# Designing a nanobody against a colicin E3/pyocin S6 family cytotoxin

The target is a colicin E3/pyocin S6 family cytotoxin from Paraburkholderia, possibly a single domain of it.

Target sequence: MATLNAGGNGGDGRQTNPSKADSPVWQGLNNAGKGIKTDGQLFYEWDYTHSDIEVYNKRGEHLGSMDPVTGQIYKPAVRGRTLNR

Starting nanobody, numbered sequentially along the chain: QVQLVESGGGLVQAGGSLRLSCAASGSPISIYLTGWYRQAPGKQRELVAAINLGGSIVYADSVKGRFTISRDNAKNTVYLQMNSLKPGDTAVYYCNLQYISPGGVRNYWGQGTQVTVSS

Folding the sequences together gives this model.
Amino acid sequence: MATLNAGGNGGDGRQTNPSKADSPVWQGLNNAGKGIKTDGQLFYEWDYTHSDIEVYNKRGEHLGSMDPVTGQIYKPAVRGRTLNR
Amino acid sequence: QVQLVESGGGLVQAGGSLRLSCAASGSPISIYLTGWYRQAPGKQRELVAAINLGGSIVYADSVKGRFTISRDNAKNTVYLQMNSLKPGDTAVYYCNLQYISPGGVRNYWGQGTQVTVSS
């Protein structure tokens, strides 16, 4: 596979823009309080502006934006963006 | 360099079962987000199941209750147990490993294994 078109296509590299309620990726995560979710290693915040998931490590550093349908990071980390916990 | 080899696909009658394996080499799977994806002819590749770094599991709605993803870190292998197969599950199945860090993302795909479910 030369590209990630199946996990991202001609738009912004994502398949669709689901609501939070319709994201299987988001629904599969555990609550971590204040609207933040976790898998036990990483922290996840829903981004209502782009309908995607912001991913952070335990230190609160941004790791990128995750496709809410495929669970893959499709946008890189934004320097200086941190999780407010 | 990480390499992934999928196996376990084949032709099966509806209602049957298959177990897919994805053997990884070059890096331990425990440091990756891991998942299975599939692509039917003329369709976009879609998520089937994934395991996050902390062990949380996601399934596509179309496979919930029928498919089970697992991994064995000692064998460096990810599995997909597929039960109660339907003709709509016919696709090439791909294993994916994604390493995520503040410095970037590394993404690895296997070549795929064909699953064909006959009615």

All structures and outcomes here are computer predictions, and none has been tested in the laboratory.

## CDR3 and the target around Gln72 and Ile73

Step 1. What does glutamine in place of Asn107, in the binder's CDR3, do?

Result: Predicted affinity is about the same. Asn107 only grazes the target's Gln72, whereas the longer glutamine hydrogen-bonds to it. Other contacts come and go, and the starting design is kept.

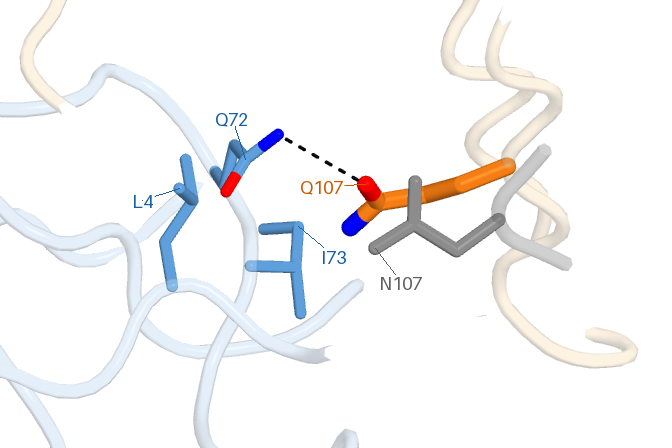
Glutamine in place of Asn107 near the target's Leu4, Gln72 and Ile73, with the old side chain gray, the new one orange and target residues blue. Only one of the repeated predictions is pictured each time, with dashes for its possible hydrogen bonds; only those that persist from model to model count as bonds in the text.

Step 2. How does lysine in place of Ile100, also in CDR3, fare?

Result: Computed binding goes down sharply. Ile100 rests against the target's Leu63 and Ile73, but with lysine no reliable complex emerges. A charge probably suits these greasy neighbors poorly, and isoleucine stays.

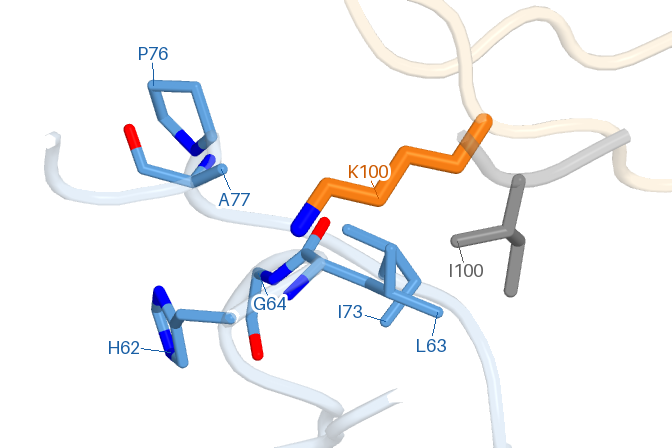
Lysine in place of Ile100, overlaid on the earlier pose, near target residues including Leu63 and Ile73.

Step 3. And valine in place of Ile100?

Result: The modelled interaction barely changes. Valine is one carbon smaller but still branched and hydrophobic, and it reaches the same Leu63 and Ile73 of the target. The starting design remains the best so far.

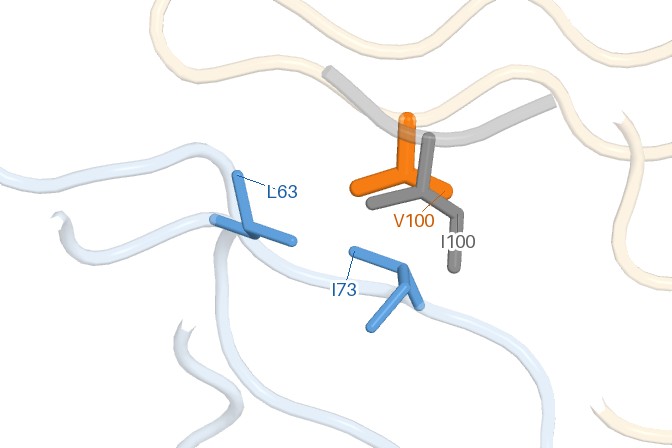
Valine in place of Ile100 beside the target's Leu63 and Ile73.

## The Pro24 helix and the Leu63 patch

Step 4. What follows from threonine in place of Val58, in the binder's CDR2?

Result: Predicted affinity is higher, making this the best design so far. Valine lies against the target's Pro24 and Val25, while the similarly shaped but more polar threonine keeps only Pro24. The gain may arise elsewhere, since the binder's Tyr37 and Gln98 add hydrogen bonds to the target's Gln72 and Gly71 backbone, respectively.

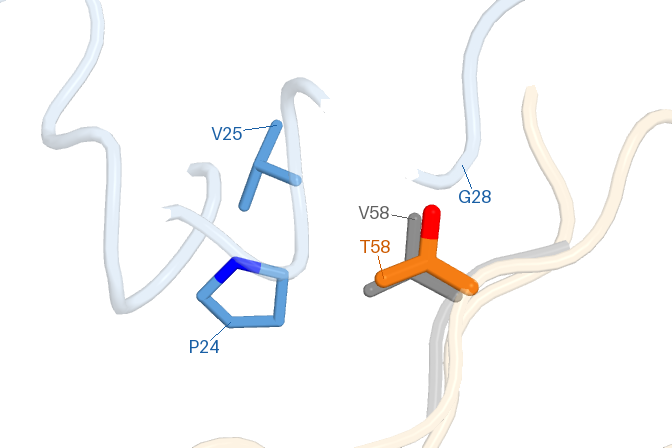
Threonine in place of Val58 near the target's Pro24, Val25 and Gly28.

Step 5. What about two CDR3 substitutions, tryptophan in place of Ile100 and threonine in place of Val105?

Result: The modelled interaction gets much weaker, and neither is kept. Both original residues touch the target's Ile73, Ile100 also meets Leu63, and the variant has no dependable pose. Tryptophan may be too bulky or threonine too polar, but their effects cannot be separated.

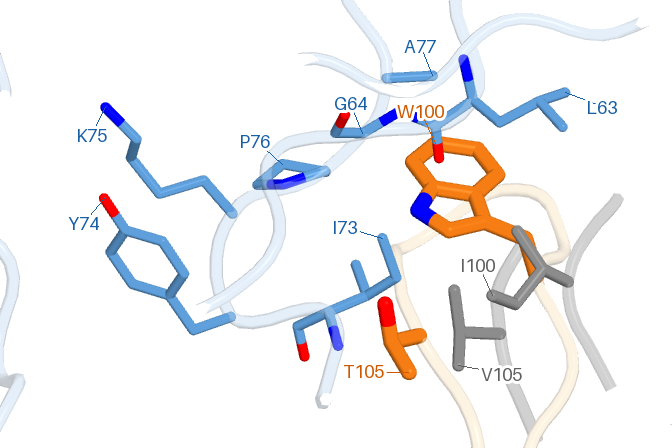
Tryptophan in place of Ile100 and threonine in place of Val105, overlaid on the earlier pose, near target residues including Leu63 and Ile73.

Step 6. How does the binder respond to arginine in place of Ile100?

Result: Computed binding drops steeply, so isoleucine stays. Its packing on the target's Leu63 and Ile73 gives way to an uncertain pose. Together with lysine and valine, this suggests that the site prefers a compact hydrocarbon to a long, charged chain.

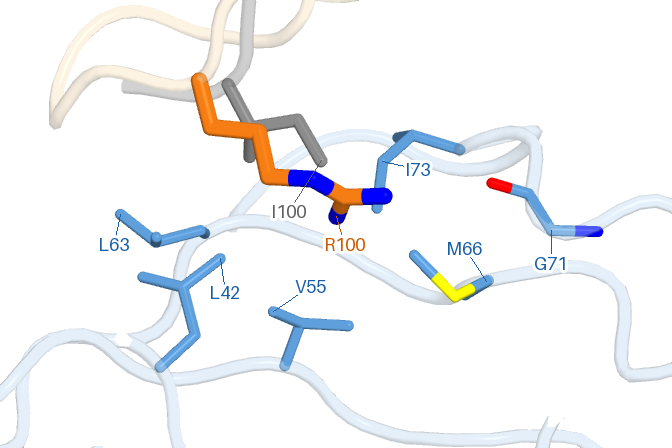
Arginine in place of Ile100, overlaid on the earlier pose, near target residues including Leu42, Leu63, Met66 and Ile73.

## CDR2 and the target around Asp39

Step 7. What happens with lysine in place of Asn52, in CDR2?

Result: Predicted affinity is far lower, and lysine is rejected. Asn52 sits against the target's Asp39, so a salt bridge might seem likely, yet the variant finds no convincing placement. The nearby Val25, Leu29 and Tyr44 of the target may make the site too hydrophobic for a charge.

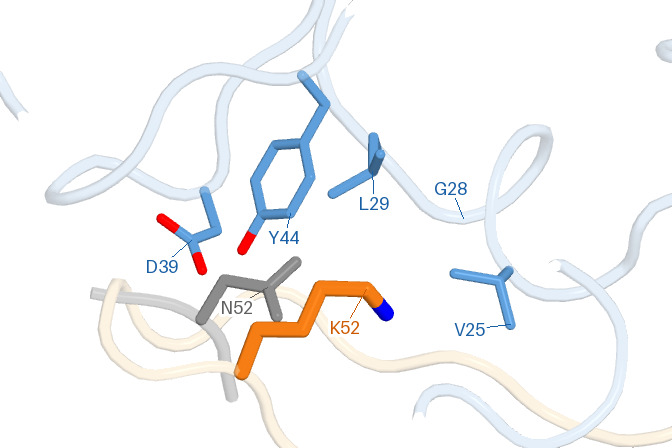
Lysine in place of Asn52 near the target's Val25, Gly28, Leu29, Asp39 and Tyr44.

Step 8. Does threonine in place of Ser56, further along CDR2, make a difference?

Result: The modelled interaction gets stronger, and threonine joins the best design so far. Both residues only brush the target's Gly28 and Asp39. The extra methyl group may act by adjusting the loop: the binder's Asn52 gains a hydrogen bond to Asp39, and its Thr58 reaches the target's Val25, although some other hydrogen bonds are lost.

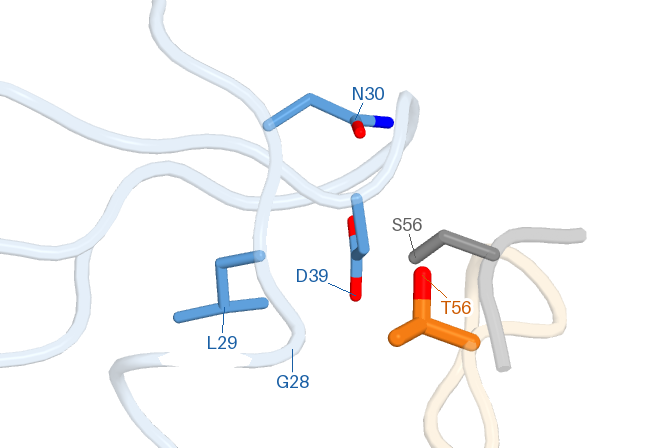
Threonine in place of Ser56 near the target's Gly28, Leu29, Asn30 and Asp39.

Step 9. What does proline in place of Leu53 do to this loop?

Result: Computed binding goes down a long way, and leucine stays. Leucine covers the target's Gln41 and Leu42, while proline holds only Gln41. The pose shifts and the binder's Gly54 loses its backbone hydrogen bond to the target's Asp39, so the rigid ring seems to fit this version of the loop badly.

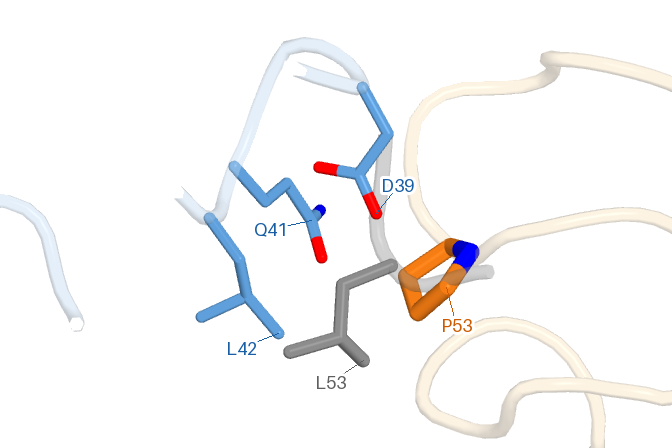
Proline in place of Leu53 near the target's Asp39, Gln41 and Leu42.

Step 10. How do glycine in place of Asn52 and valine in place of Gly54 fare together?

Result: Predicted affinity falls greatly, and the pair is dropped. Both original residues hydrogen-bond to the target's Asp39, and the variant has no trustworthy pose. Removing one side chain or crowding the turn with another could each be responsible.

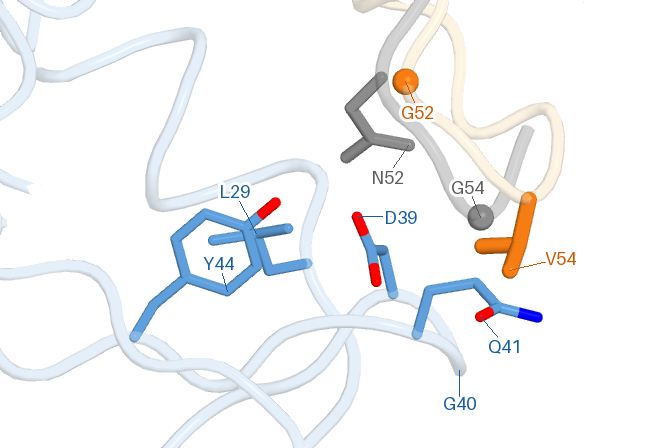
Glycine in place of Asn52 and valine in place of Gly54, overlaid on the earlier pose, near target residues including Asp39, Gly40 and Gln41.

Step 11. What comes of aspartate in place of Leu53?

Result: The modelled interaction gets weaker, so leucine stays. Aspartate gives up the target's Gln41 and Leu42 without finding a lasting partner. The pose moves, and the binder's Asn52 lets go of the target's Asp39. A negative charge is probably unwelcome beside a leucine and another aspartate.

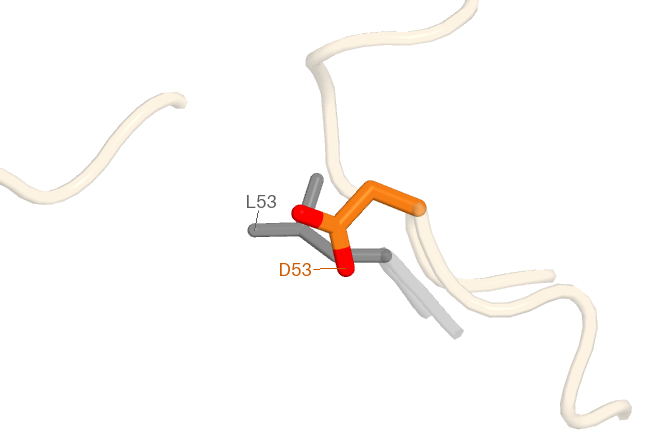
Aspartate in place of Leu53, with the old binder overlaid on the new pose and no target residue close enough to draw.

Step 12. What about phenylalanine in place of Asn52?

Result: Computed binding goes up, and this becomes the best design so far. Asparagine engages only the target's Asp39, whereas the ring nestles against Val25, Leu29, Asp39 and Tyr44. Filling this largely hydrophobic pocket appears to be worth more than asparagine's hydrogen bond. Meanwhile the backbone hydrogen bond to Asp39 passes from the binder's Gly54 to its Leu53.

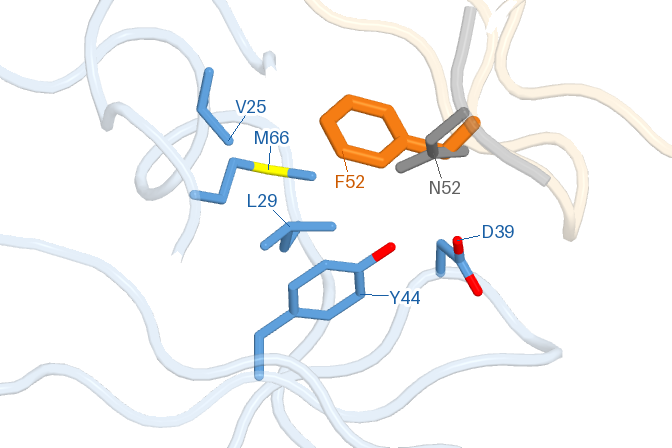
Phenylalanine in place of Asn52 among the target's Val25, Leu29, Asp39, Tyr44 and Met66.

Step 13. How does tyrosine in place of Gly54, in the same loop, turn out?

Result: Predicted affinity is lower, and glycine stays. Tyrosine leans on the target's Gly40 and Gln41, which glycine only skims, but the binder's Leu53 loses its backbone hydrogen bond to the target's Asp39. The added surface may come at the cost of the loop's close fit.

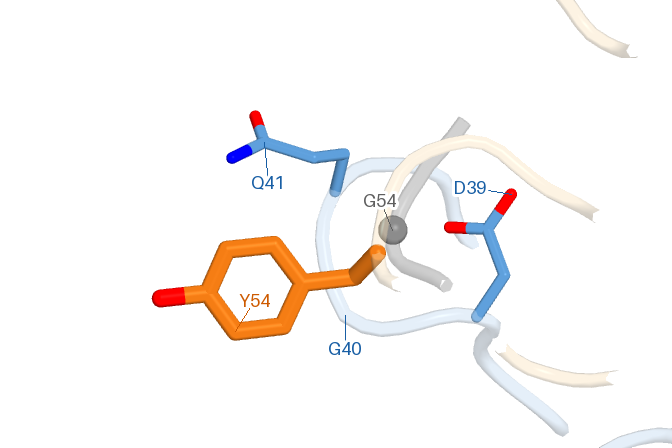
Tyrosine in place of Gly54 near the target's Asp39, Gly40 and Gln41.

Step 14. Does lysine in place of Tyr59, at the end of CDR2, matter?

Result: Computed binding holds steady, and the substitution is not adopted. Either residue makes only glancing contact with the target's Pro24, which probably explains why such different chemistry is tolerated.

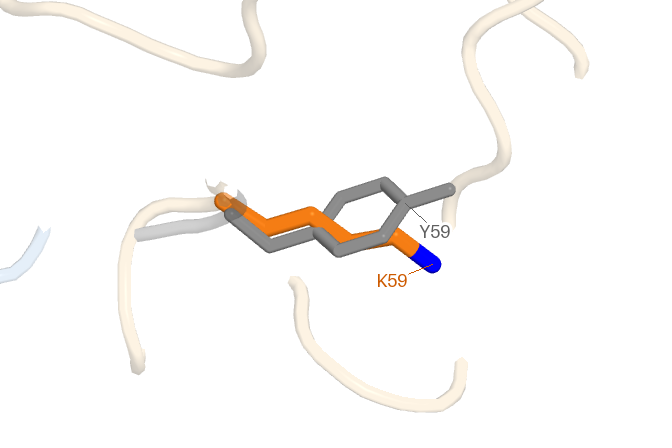
Lysine in place of Tyr59, with no target residue close enough to draw.

Step 15. What happens with proline in place of Leu53 together with valine in place of Thr58?

Result: The modelled interaction gets stronger, and both enter the best design so far. Proline keeps the target's Leu42 but gives up Gln41 and the backbone hydrogen bond to Asp39, which the binder's Gly54 takes over. Valine trades a hydrogen bond to the target's Pro24 backbone for packing on Pro24, Val25 and Gly28. The binder's Phe52 also reaches the target's Met66.

Neither substitution can be credited alone. Proline did badly in step 9, and valine was outdone in step 4, both with Asn52 present. Phe52 may have changed what suits its neighbors.

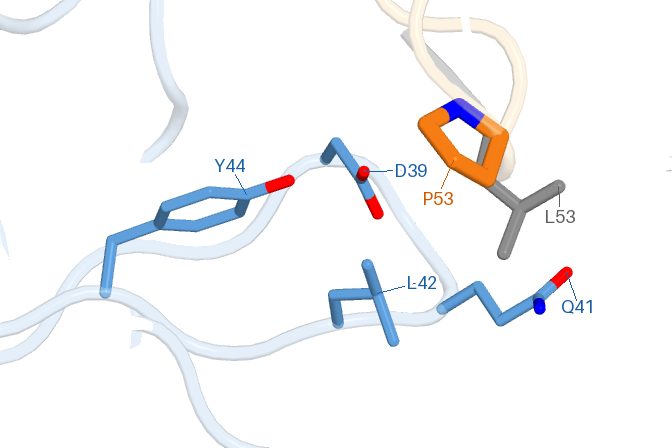
Proline in place of Leu53 near the target's Asp39, Gln41, Leu42 and Tyr44.

## CDR3 at Gln72 and Leu63

Step 16. What does histidine in place of Asn96, at the base of CDR3, bring?

Result: Predicted affinity is essentially unchanged, and asparagine stays. Histidine packs against the target's Gln72 instead of hydrogen-bonding to it, and the binder's Asn107 loses its bond there too. These individual bonds seem dispensable.

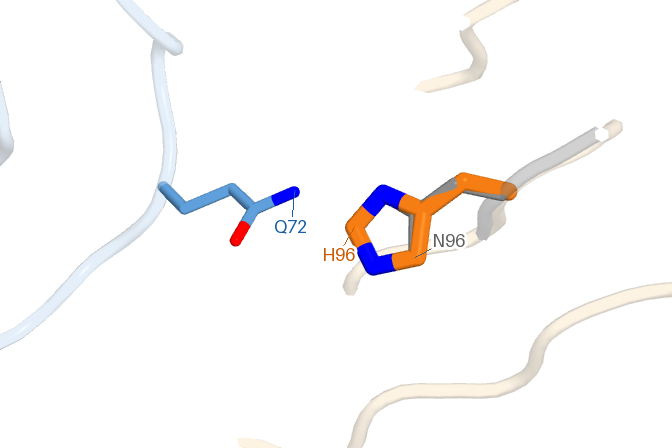
Histidine in place of Asn96 beside the target's Gln72.

Step 17. And phenylalanine in place of Pro102, within CDR3?

Result: The modelled interaction is about as strong as before, so proline stays. The aromatic ring keeps proline's contact with the target's Leu63 and adds Glu61, but the extra contact brings no evident benefit.

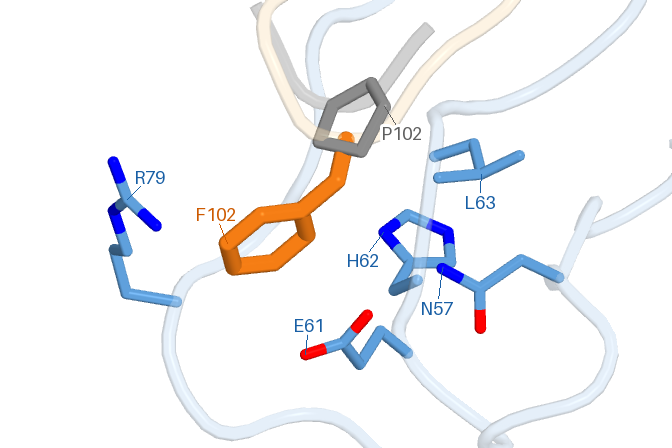
Phenylalanine in place of Pro102 near target residues including Glu61 and Leu63.

## The CDR2 turn beside Asp39

Step 18. How does histidine in place of Gly54 fare?

Result: Computed binding goes down, and glycine is retained. Histidine rests on the target's Gly40 and Gln41 but lacks glycine's backbone hydrogen bond to Asp39, and the binder's Phe52 slips away from the target's Val25 and Met66. As with tyrosine, a side chain here seems to unseat the loop.

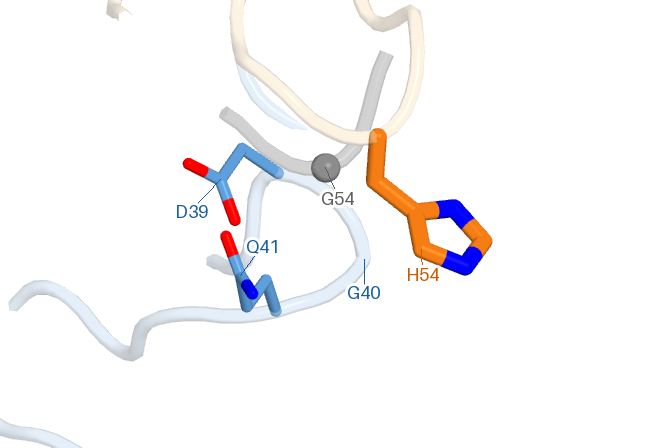
Histidine in place of Gly54 near the target's Asp39, Gly40 and Gln41.

Step 19. What about leucine in place of the neighboring Gly55?

Result: Predicted affinity stays about level, and leucine is not taken up. Like glycine, it hardly meets the target's Asp39, so this position seems to have room to spare.

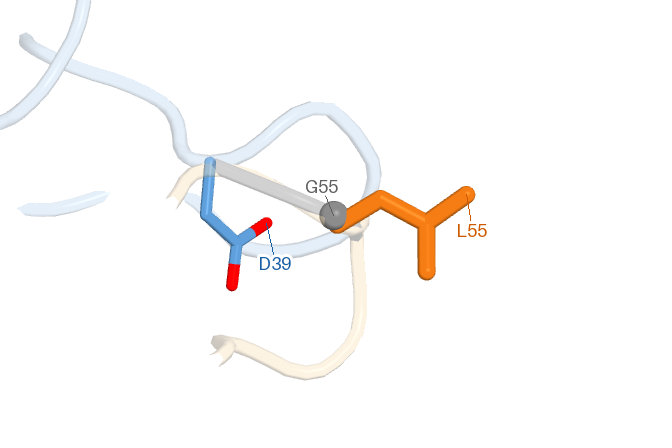
Leucine in place of Gly55 near the target's Asp39.

## What the target wants from a binder

The best design overall comes from step 15, with far higher predicted affinity than the start and a confidently modelled interface. It carries Phe52, Pro53 and Thr56, while position 58 has returned to valine.

Final sequence: QVQLVESGGGLVQAGGSLRLSCAASGSPISIYLTGWYRQAPGKQRELVAAIFPGGTIVYADSVKGRFTISRDNAKNTVYLQMNSLKPGDTAVYYCNLQYISPGGVRNYWGQGTQVTVSS

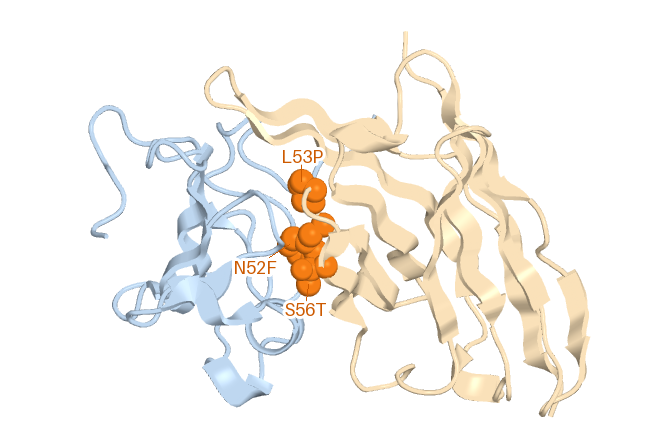
The whole final complex, with the target pale blue, the binder pale orange and side chains that differ from the start as orange spheres.

In CDR2, the predictions favor an aromatic ring at position 52, filling the pocket formed by the target's Val25, Leu29, Asp39, Tyr44 and Met66. Glycine at 54 lets the backbone hydrogen-bond to the target's Asp39, and threonine at 56 now bonds to its Asn30 and Asp39. Alongside Phe52, they favor proline at 53 and valine at 58 as a pair, resting on the target's Leu42 and Pro24 helix, respectively.

In CDR3, they favor a compact hydrophobic residue at 100, isoleucine or valine, against the target's Leu63 and Ile73. The binder's Tyr37, Asn96, Gln98 and Asn107 supply hydrogen bonds along the target's Thr70 to Ile73, although the substitutions tried at 96 and 107 change little, as do those at 55, 59 and 102.

The predictions argue against positive charge at binder positions 52 and 100, negative charge at 53 and bulky side chains at 54. Above all, they favor filling the target's hydrophobic sites while keeping the CDR2 backbone close to Asp39.